Nanobody design against Achromobacter TlpA

This site on a TlpA disulfide reductase family protein from Achromobacter posed a mixed chemical problem. A binder had to cover aromatic, aliphatic and proline side chains while accommodating the charged residues and exposed backbone among them. All structures were computed, and each swap was judged by a model's score for the interface, with nothing measured.

Target sequence: NPPPPPLVLPDLSGREQKLAAWRGNVVIVSFWATWCDPCRDEIPLMSAMAKRHREEGLRLVAVNVGEALGKITTFLAKWPVAGTVLHDRNSTVSKKWDAVGLPANYLVDRGGSIRHWHLGALDWKAANVTSVVTRMLRA

Starting nanobody: EVQLVESGGGLVQTGDSLRLSCAASGSISSNPGMAWFRQAPGKQRELVARVFSSGYLLYADFAKVRFTISRDTAKQTVYLQMSSLRPEDTAVYYCAVFQFLDIYWGQGTQVTVSS

The predicted pose of the binder on its target:
């Protein structure tokens, strides 16, 4: 199996962040935009999940798709994310990940492999979702 | 104007194999992401397997052992080799192409697995 698509993007301060630096952690990678109402609705649920399992190695990486920094920061003042927010200004990484149907949610295991993808919003409180996450954390 | 034509479905027995094909044409990039989904009666459409534009492969848990996705980029065709078929694999199987943050669907091909 070829390696998964890379993810290297600036955070909101302009500092380069690499998904590879999260190796050893299970990572929720969520592609979103401010115009995406389901994205907004799931942010507090994803954030709660990431906080709950932080000590077990769960991390949230939220990738904004193609929007201006001012729009992102205005939105996040109202709808904060408990994780790292990355800026895909030109949608280059989003296209390589084929992050269609926002929100596009991926679960990446501790070795950096994408193990799950869901088309559209997830119910992050549902038992089937929580058991996938906890199983990946125990692996 | 993306066109997707699935083929290879049919009625088979438990334990049989089938190979599904999906030919993509029209306004398509040279190396789009492609996927197979399925929808059984009364159930939601679910991912079976996906090939990313990078070539990375992702399988649903139920598909990892018995199904193989592959792609012929020269023909813009994605395949799903299904083996050890079971009645619970009975569904309409849909091809999808991911391009420019859009998703395009085929019309589907029926797979029916009898006991």

Numbering ran sequentially along each chain, without an antibody scheme. In the starting model, CDR2 lay against the target's N-terminus, W97, D98, Y106 and the stretch from I114 to W117. CDR3 and framework residues met target V100, W117 and L119. Each trial made one swap in the working design, the best sequence up to that point.

Trial 1. F98W enlarged a CDR3 ring that rested on target D98, V100 and W117. The modelled interface deteriorated sharply. The tryptophan kept those partners and hydrogen-bonded to the D98 backbone, but binder W105 left target L119. The extra bulk may have disturbed the neighbouring packing.

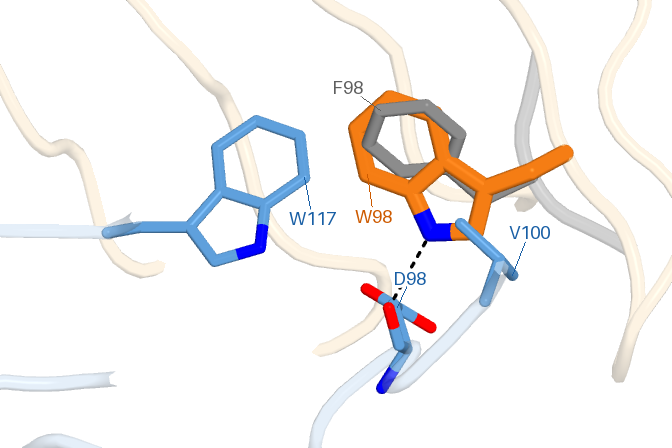
F98W with target D98, V100 and W117, showing the old side chain in gray, the new one in orange and target residues in blue. Here and below, any dashes link polar atoms that lie close in one sampled model; the text follows the consensus of the predictions, so the two can differ.

Trial 2. Q99K placed a positive charge at a CDR3 position with no steady hold on the target. Predicted affinity increased, and the swap entered the working design. The lysine had no lasting contact either, but binder L101 gained a backbone hydrogen bond with target G101 and packing against target L102. This suggested an indirect effect on loop shape.

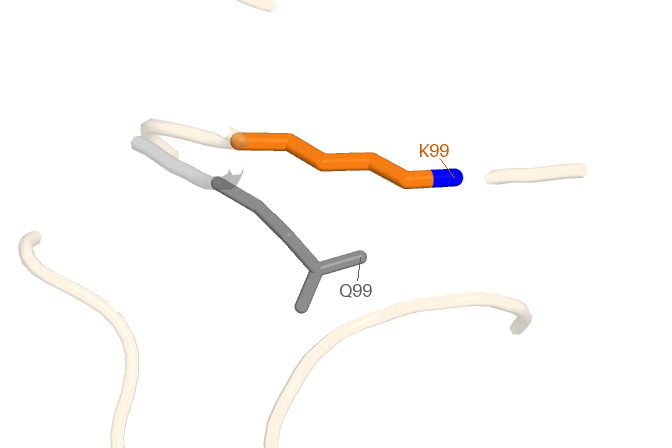
Q99K, with no target residue near enough to draw.

Trial 3. F52L removed a CDR2 ring nestled among target P5, W97, Y106 and I114. The variant was inferior by the score. Leucine reached only target P5 and D98, and binder R50 lost its hydrogen bond to the target W97 backbone. The smaller side chain probably underfilled this hydrophobic patch.

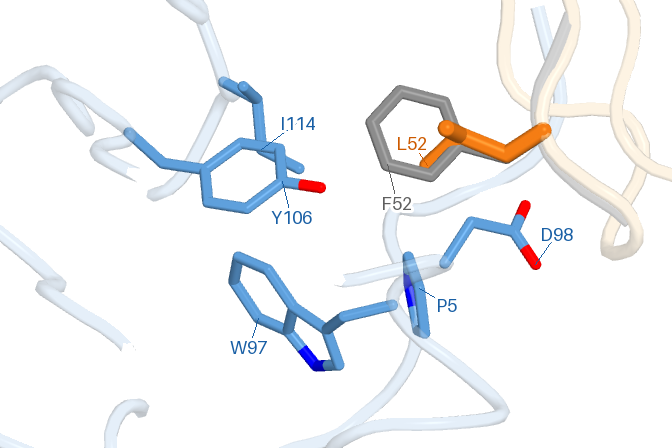
F52L with target P5, W97, D98, Y106 and I114.

Trial 4. Y59D put an acid in place of a CDR2 tyrosine that grazed target R115. Predicted affinity was essentially unchanged, and the tyrosine stayed. The aspartate also only brushed R115, apparently too peripheral to form a useful salt bridge.

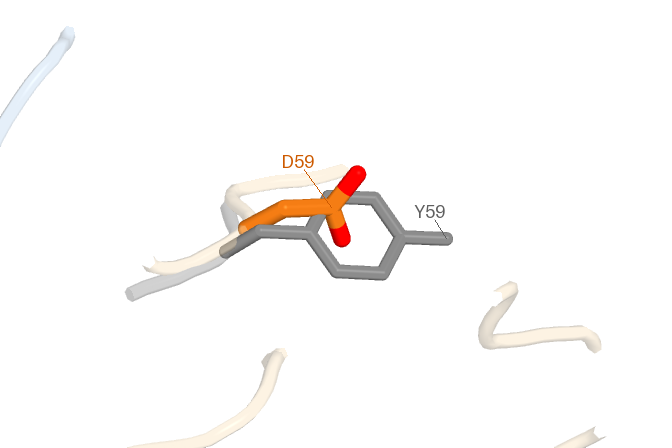
Y59D, with no target residue within drawing range.

Trial 5. G33K added a long, positive side chain to a CDR1 glycine in marginal contact with target D98. It was predicted to diminish binding greatly. The model could not place the nanobody reliably, so no contacts were available to explain the loss.

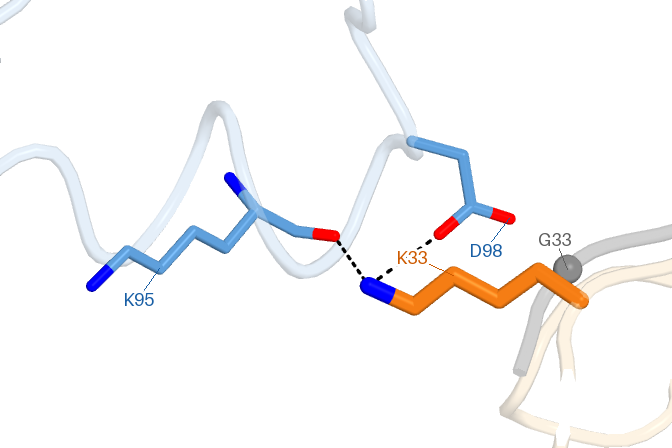
G33K with target K95 and D98.

Trial 6. Y56V replaced a CDR2 tyrosine that lay against target N1, P3, P4 and I114 and hydrogen-bonded to the I114 backbone. Predicted affinity decreased steeply. Valine touched only target P2 and P4, while binder F37 and W105 came away from target L119. It seemed too short to link the proline-rich terminus to I114.

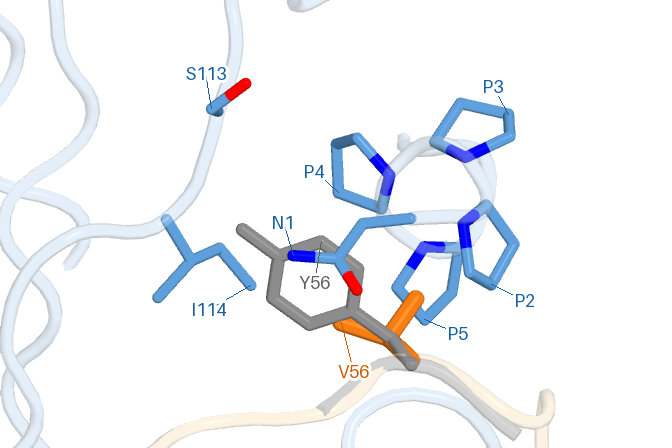
Y56V with target N1 to P5, S113 and I114.

Trial 7. L57I shifted the branch point of a CDR2 residue that touched target N1 and bonded to it through the binder backbone. The result was level by the score and was not adopted. Isoleucine let go of N1, while binder F100 gained contact with target S94. Either these changes offset each other or the terminal contact mattered little.

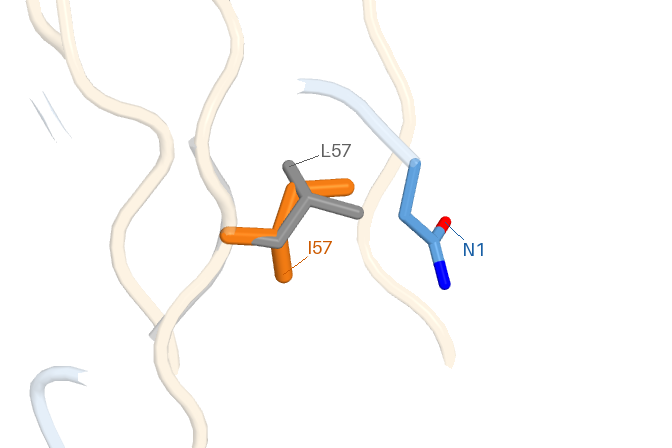
L57I beside target N1.

Trial 8. L58Y introduced a phenol ring where a CDR2 leucine lay along target I114, R115, H116 and W117. The modelled interface deteriorated severely. No dependable bound arrangement emerged, so crowding against this stretch was only a possible cause.

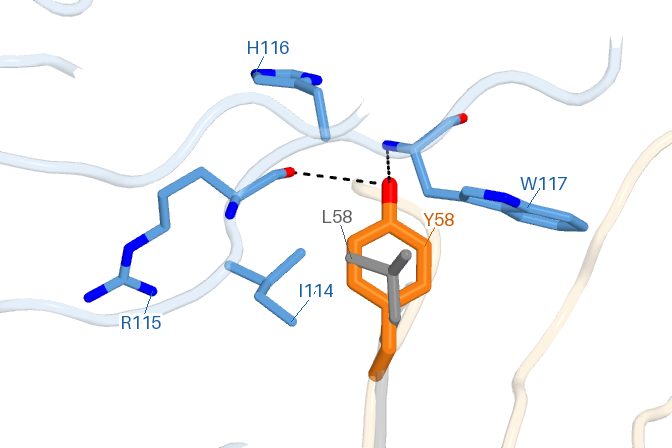
L58Y with target I114 to W117.

Trial 9. G33N gave the glycine at the edge of target D98 a neutral amide. This proved far inferior by the score. Asparagine settled against D98, but binder R50 lost its hydrogen bonds to target Y106 and the W97 backbone. Even a modest side chain appeared to upset that polar network.

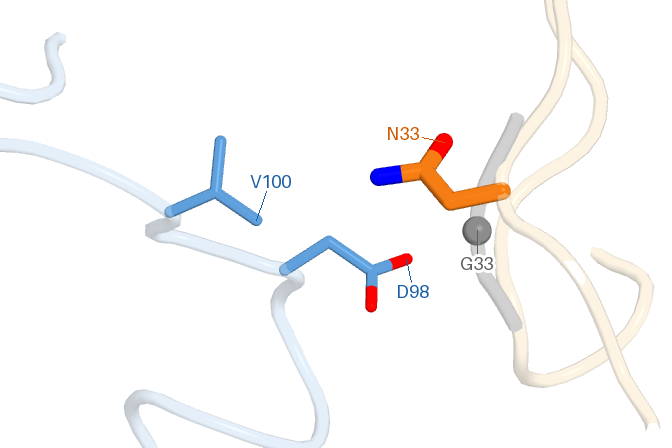
G33N with target D98 and V100.

Trial 10. F52S exchanged the ring among target P5, W97, Y106 and I114 for a small polar group. A large decrease in predicted affinity followed. Serine lost all those partners and merely skimmed target D98, presumably leaving the hydrophobic patch unfilled.

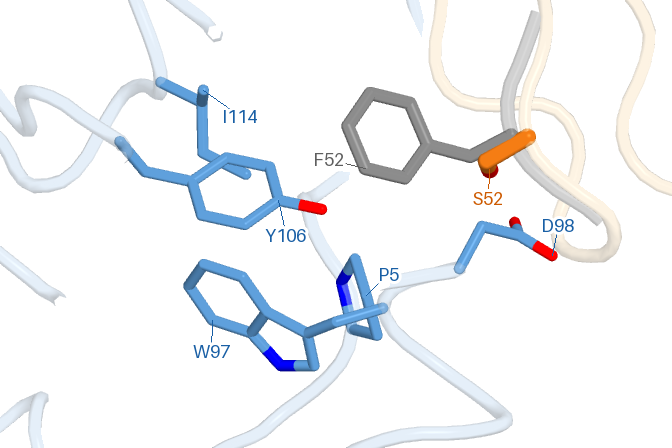
F52S with target P5, W97, D98, Y106 and I114.

Trial 11. F98L put an aliphatic side chain in place of the CDR3 ring on target D98, V100 and W117. The modelled interface improved, and the swap joined Q99K in the working design. Leucine touched only V100, but binder R50 gained a salt bridge with target D98 and binder F100 met target S94. The backbone bond from binder L101 moved from target G101 to A99. Less bulk may have let the surrounding residues seat better.

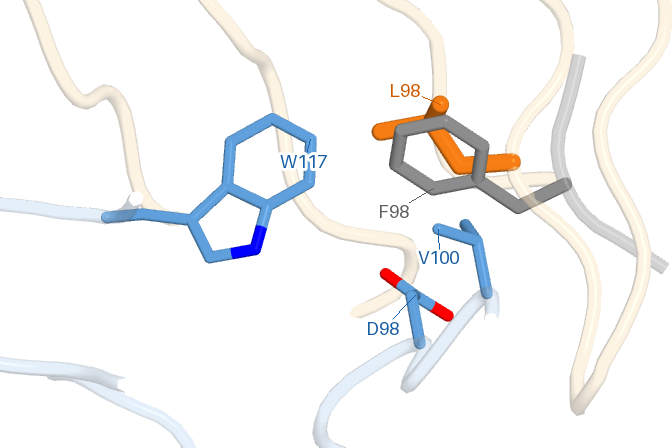
F98L with target D98, V100 and W117.

Trial 12. F52Y added a hydroxyl to the ring contacting target P5, W97, Y106 and I114. The swap was predicted to diminish binding substantially. Tyrosine held only P5 and W97, and binder R50 lost hydrogen bonds to target Y106 and the D98 backbone. The patch probably had no room for a polar tip.

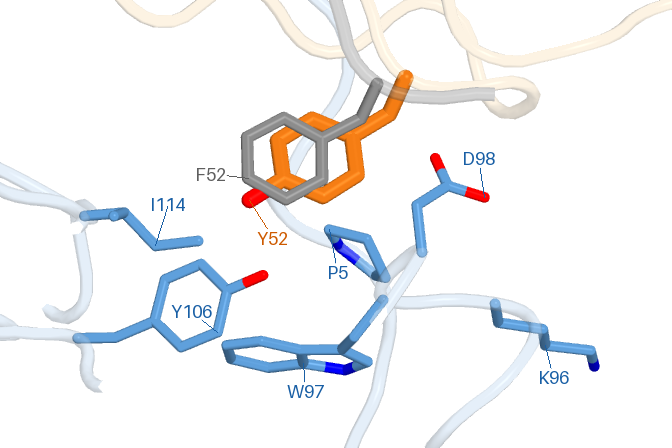
F52Y with target P5, K96, W97, D98, Y106 and I114.

Trial 13. G33R installed arginine at the glycine that lightly touched target D98. Predicted affinity decreased sharply. The arginine formed a salt bridge with D98 and a hydrogen bond to the target K95 backbone, but binder R50 and S53 lost hydrogen bonds to D98. The new pairing seemingly displaced more valuable ones.

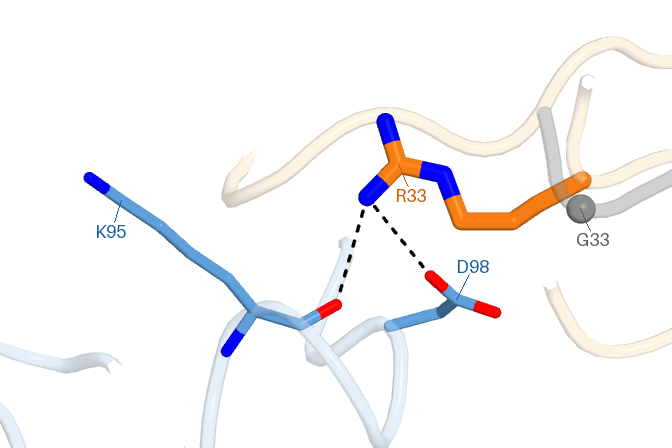
G33R with target K95 and D98.

Trial 14. Y56Q substituted a flexible amide for the tyrosine spanning target N1, P3, P4 and I114. By the score, it was much inferior. Glutamine retained P4 and I114 without the backbone hydrogen bond, and binder R50 lost polar links to target W97, D98 and Y106. A polar group alone apparently could not replace a flat ring against the prolines.

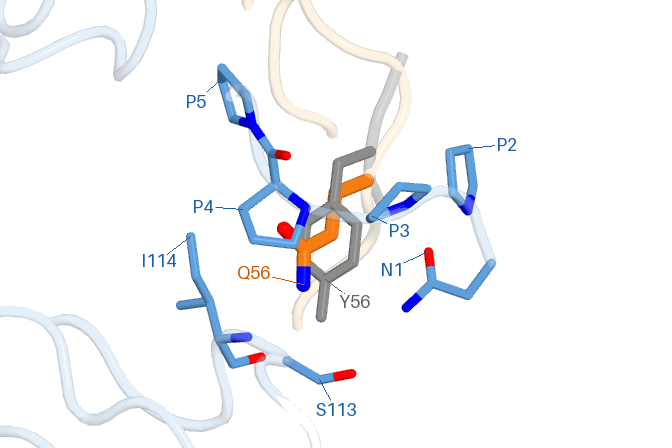
Y56Q with target N1 to P5, S113 and I114.

Trial 15. L98I changed the CDR3 leucine resting on target V100 to its beta-branched isomer. The modelled interface deteriorated. Isoleucine reached target W117 as well as V100, but binder R50 lost its salt bridge with target D98 and binder L101 slipped off target G101. Branching near the backbone may have shifted the loop.

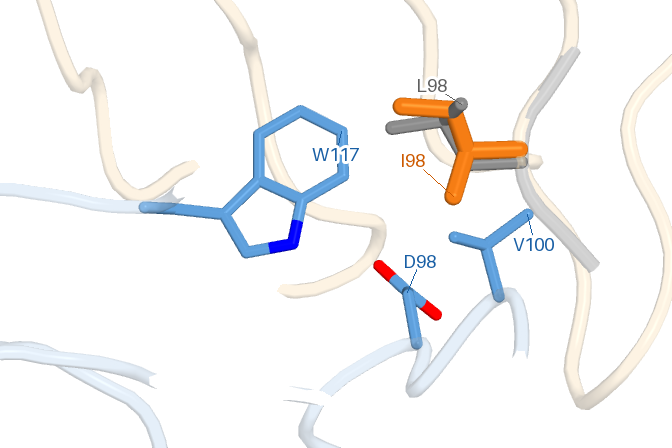
L98I with target D98, V100 and W117.

Trial 16. S53T added a methyl to a CDR2 serine whose backbone and side chain both hydrogen-bonded to target D98. Predicted affinity held about steady, and serine was retained. Threonine preserved that bonding, probably because it kept the hydroxyl, although binder R50 lost its bond to target Y106.

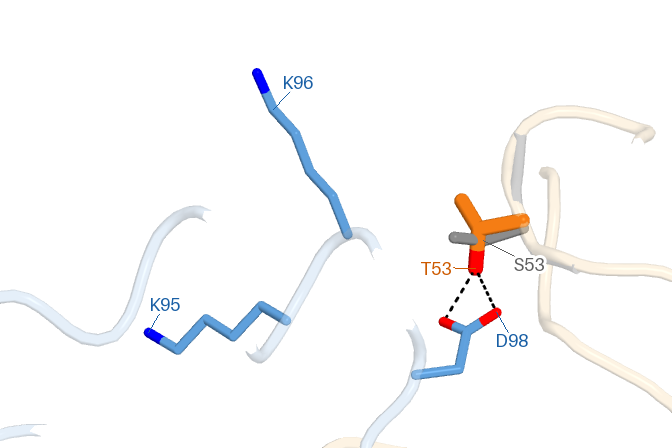
S53T with target K95, K96 and D98.

Trial 17. L58F placed a nonpolar ring at the leucine lying along target I114 to W117. This was predicted to diminish binding markedly. Phenylalanine touched the same residues, so the contacts did not explain the drop. Taken with L58Y, it hinted that an aromatic ring fitted poorly here.

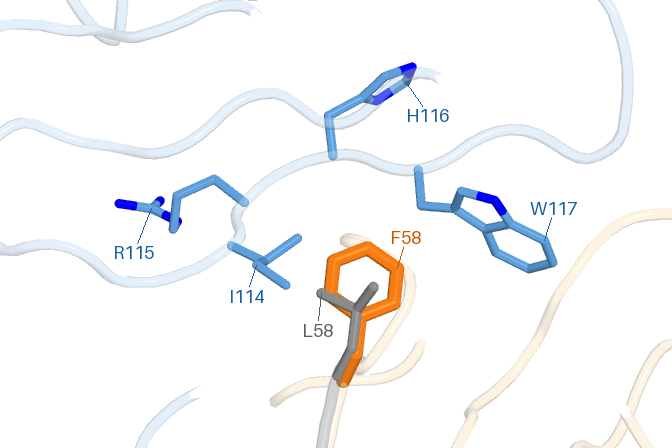
L58F with target I114 to W117.

Trial 18. D102G removed the acidic side chain from a CDR3 residue paired backbone to backbone with target V100. The modelled interface neither improved nor deteriorated appreciably, and the aspartate stayed. Glycine made the same hydrogen bond, suggesting that the side chain contributed little.

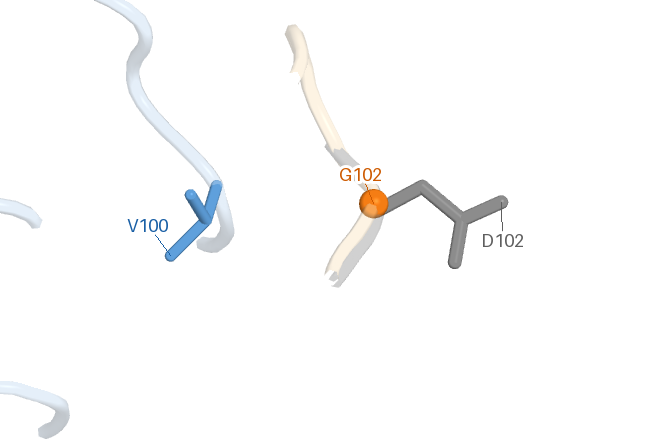
D102G beside target V100.

The best design overall carried Q99K and F98L. It was superior to the start by the score, and its interface was predicted with confidence.

Final sequence: EVQLVESGGGLVQTGDSLRLSCAASGSISSNPGMAWFRQAPGKQRELVARVFSSGYLLYADFAKVRFTISRDTAKQTVYLQMSSLRPEDTAVYYCAVLKFLDIYWGQGTQVTVSS

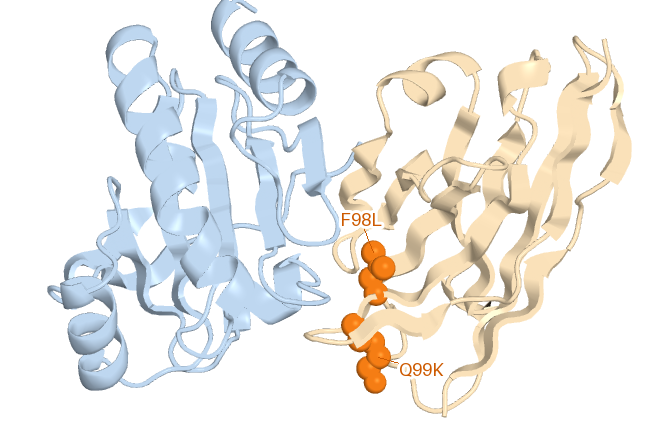
The final complex, with the target in pale blue, the binder in pale orange and the side chains changed by F98L and Q99K as orange spheres.

The predictions favored a closely fitted CDR2 as the core of the interface. Binder position 52 did best with phenylalanine against target P5, W97, Y106 and I114, position 56 with tyrosine bridging the N-terminal prolines and I114, and position 58 with leucine along I114 to W117. Binder R50 and a small hydroxyl residue at 53 supplied the polar contacts around target D98. R50 was never swapped, but many setbacks coincided with loss of its bonds. Framework residues F37, L47 and W105, also untested, covered target W117 and L119.

In CDR3, the predictions favored leucine at 98 and lysine at 99, with the backbone of binder 101 and 102 paired to target A99 and V100. Binder positions 53, 57, 59 and 102 tolerated the swaps tried, without gain. The changes to avoid were side chains in place of G33, smaller or more polar residues at 52, loss of the ring at 56, aromatic rings at 58, and aromatic or beta-branched residues at 98.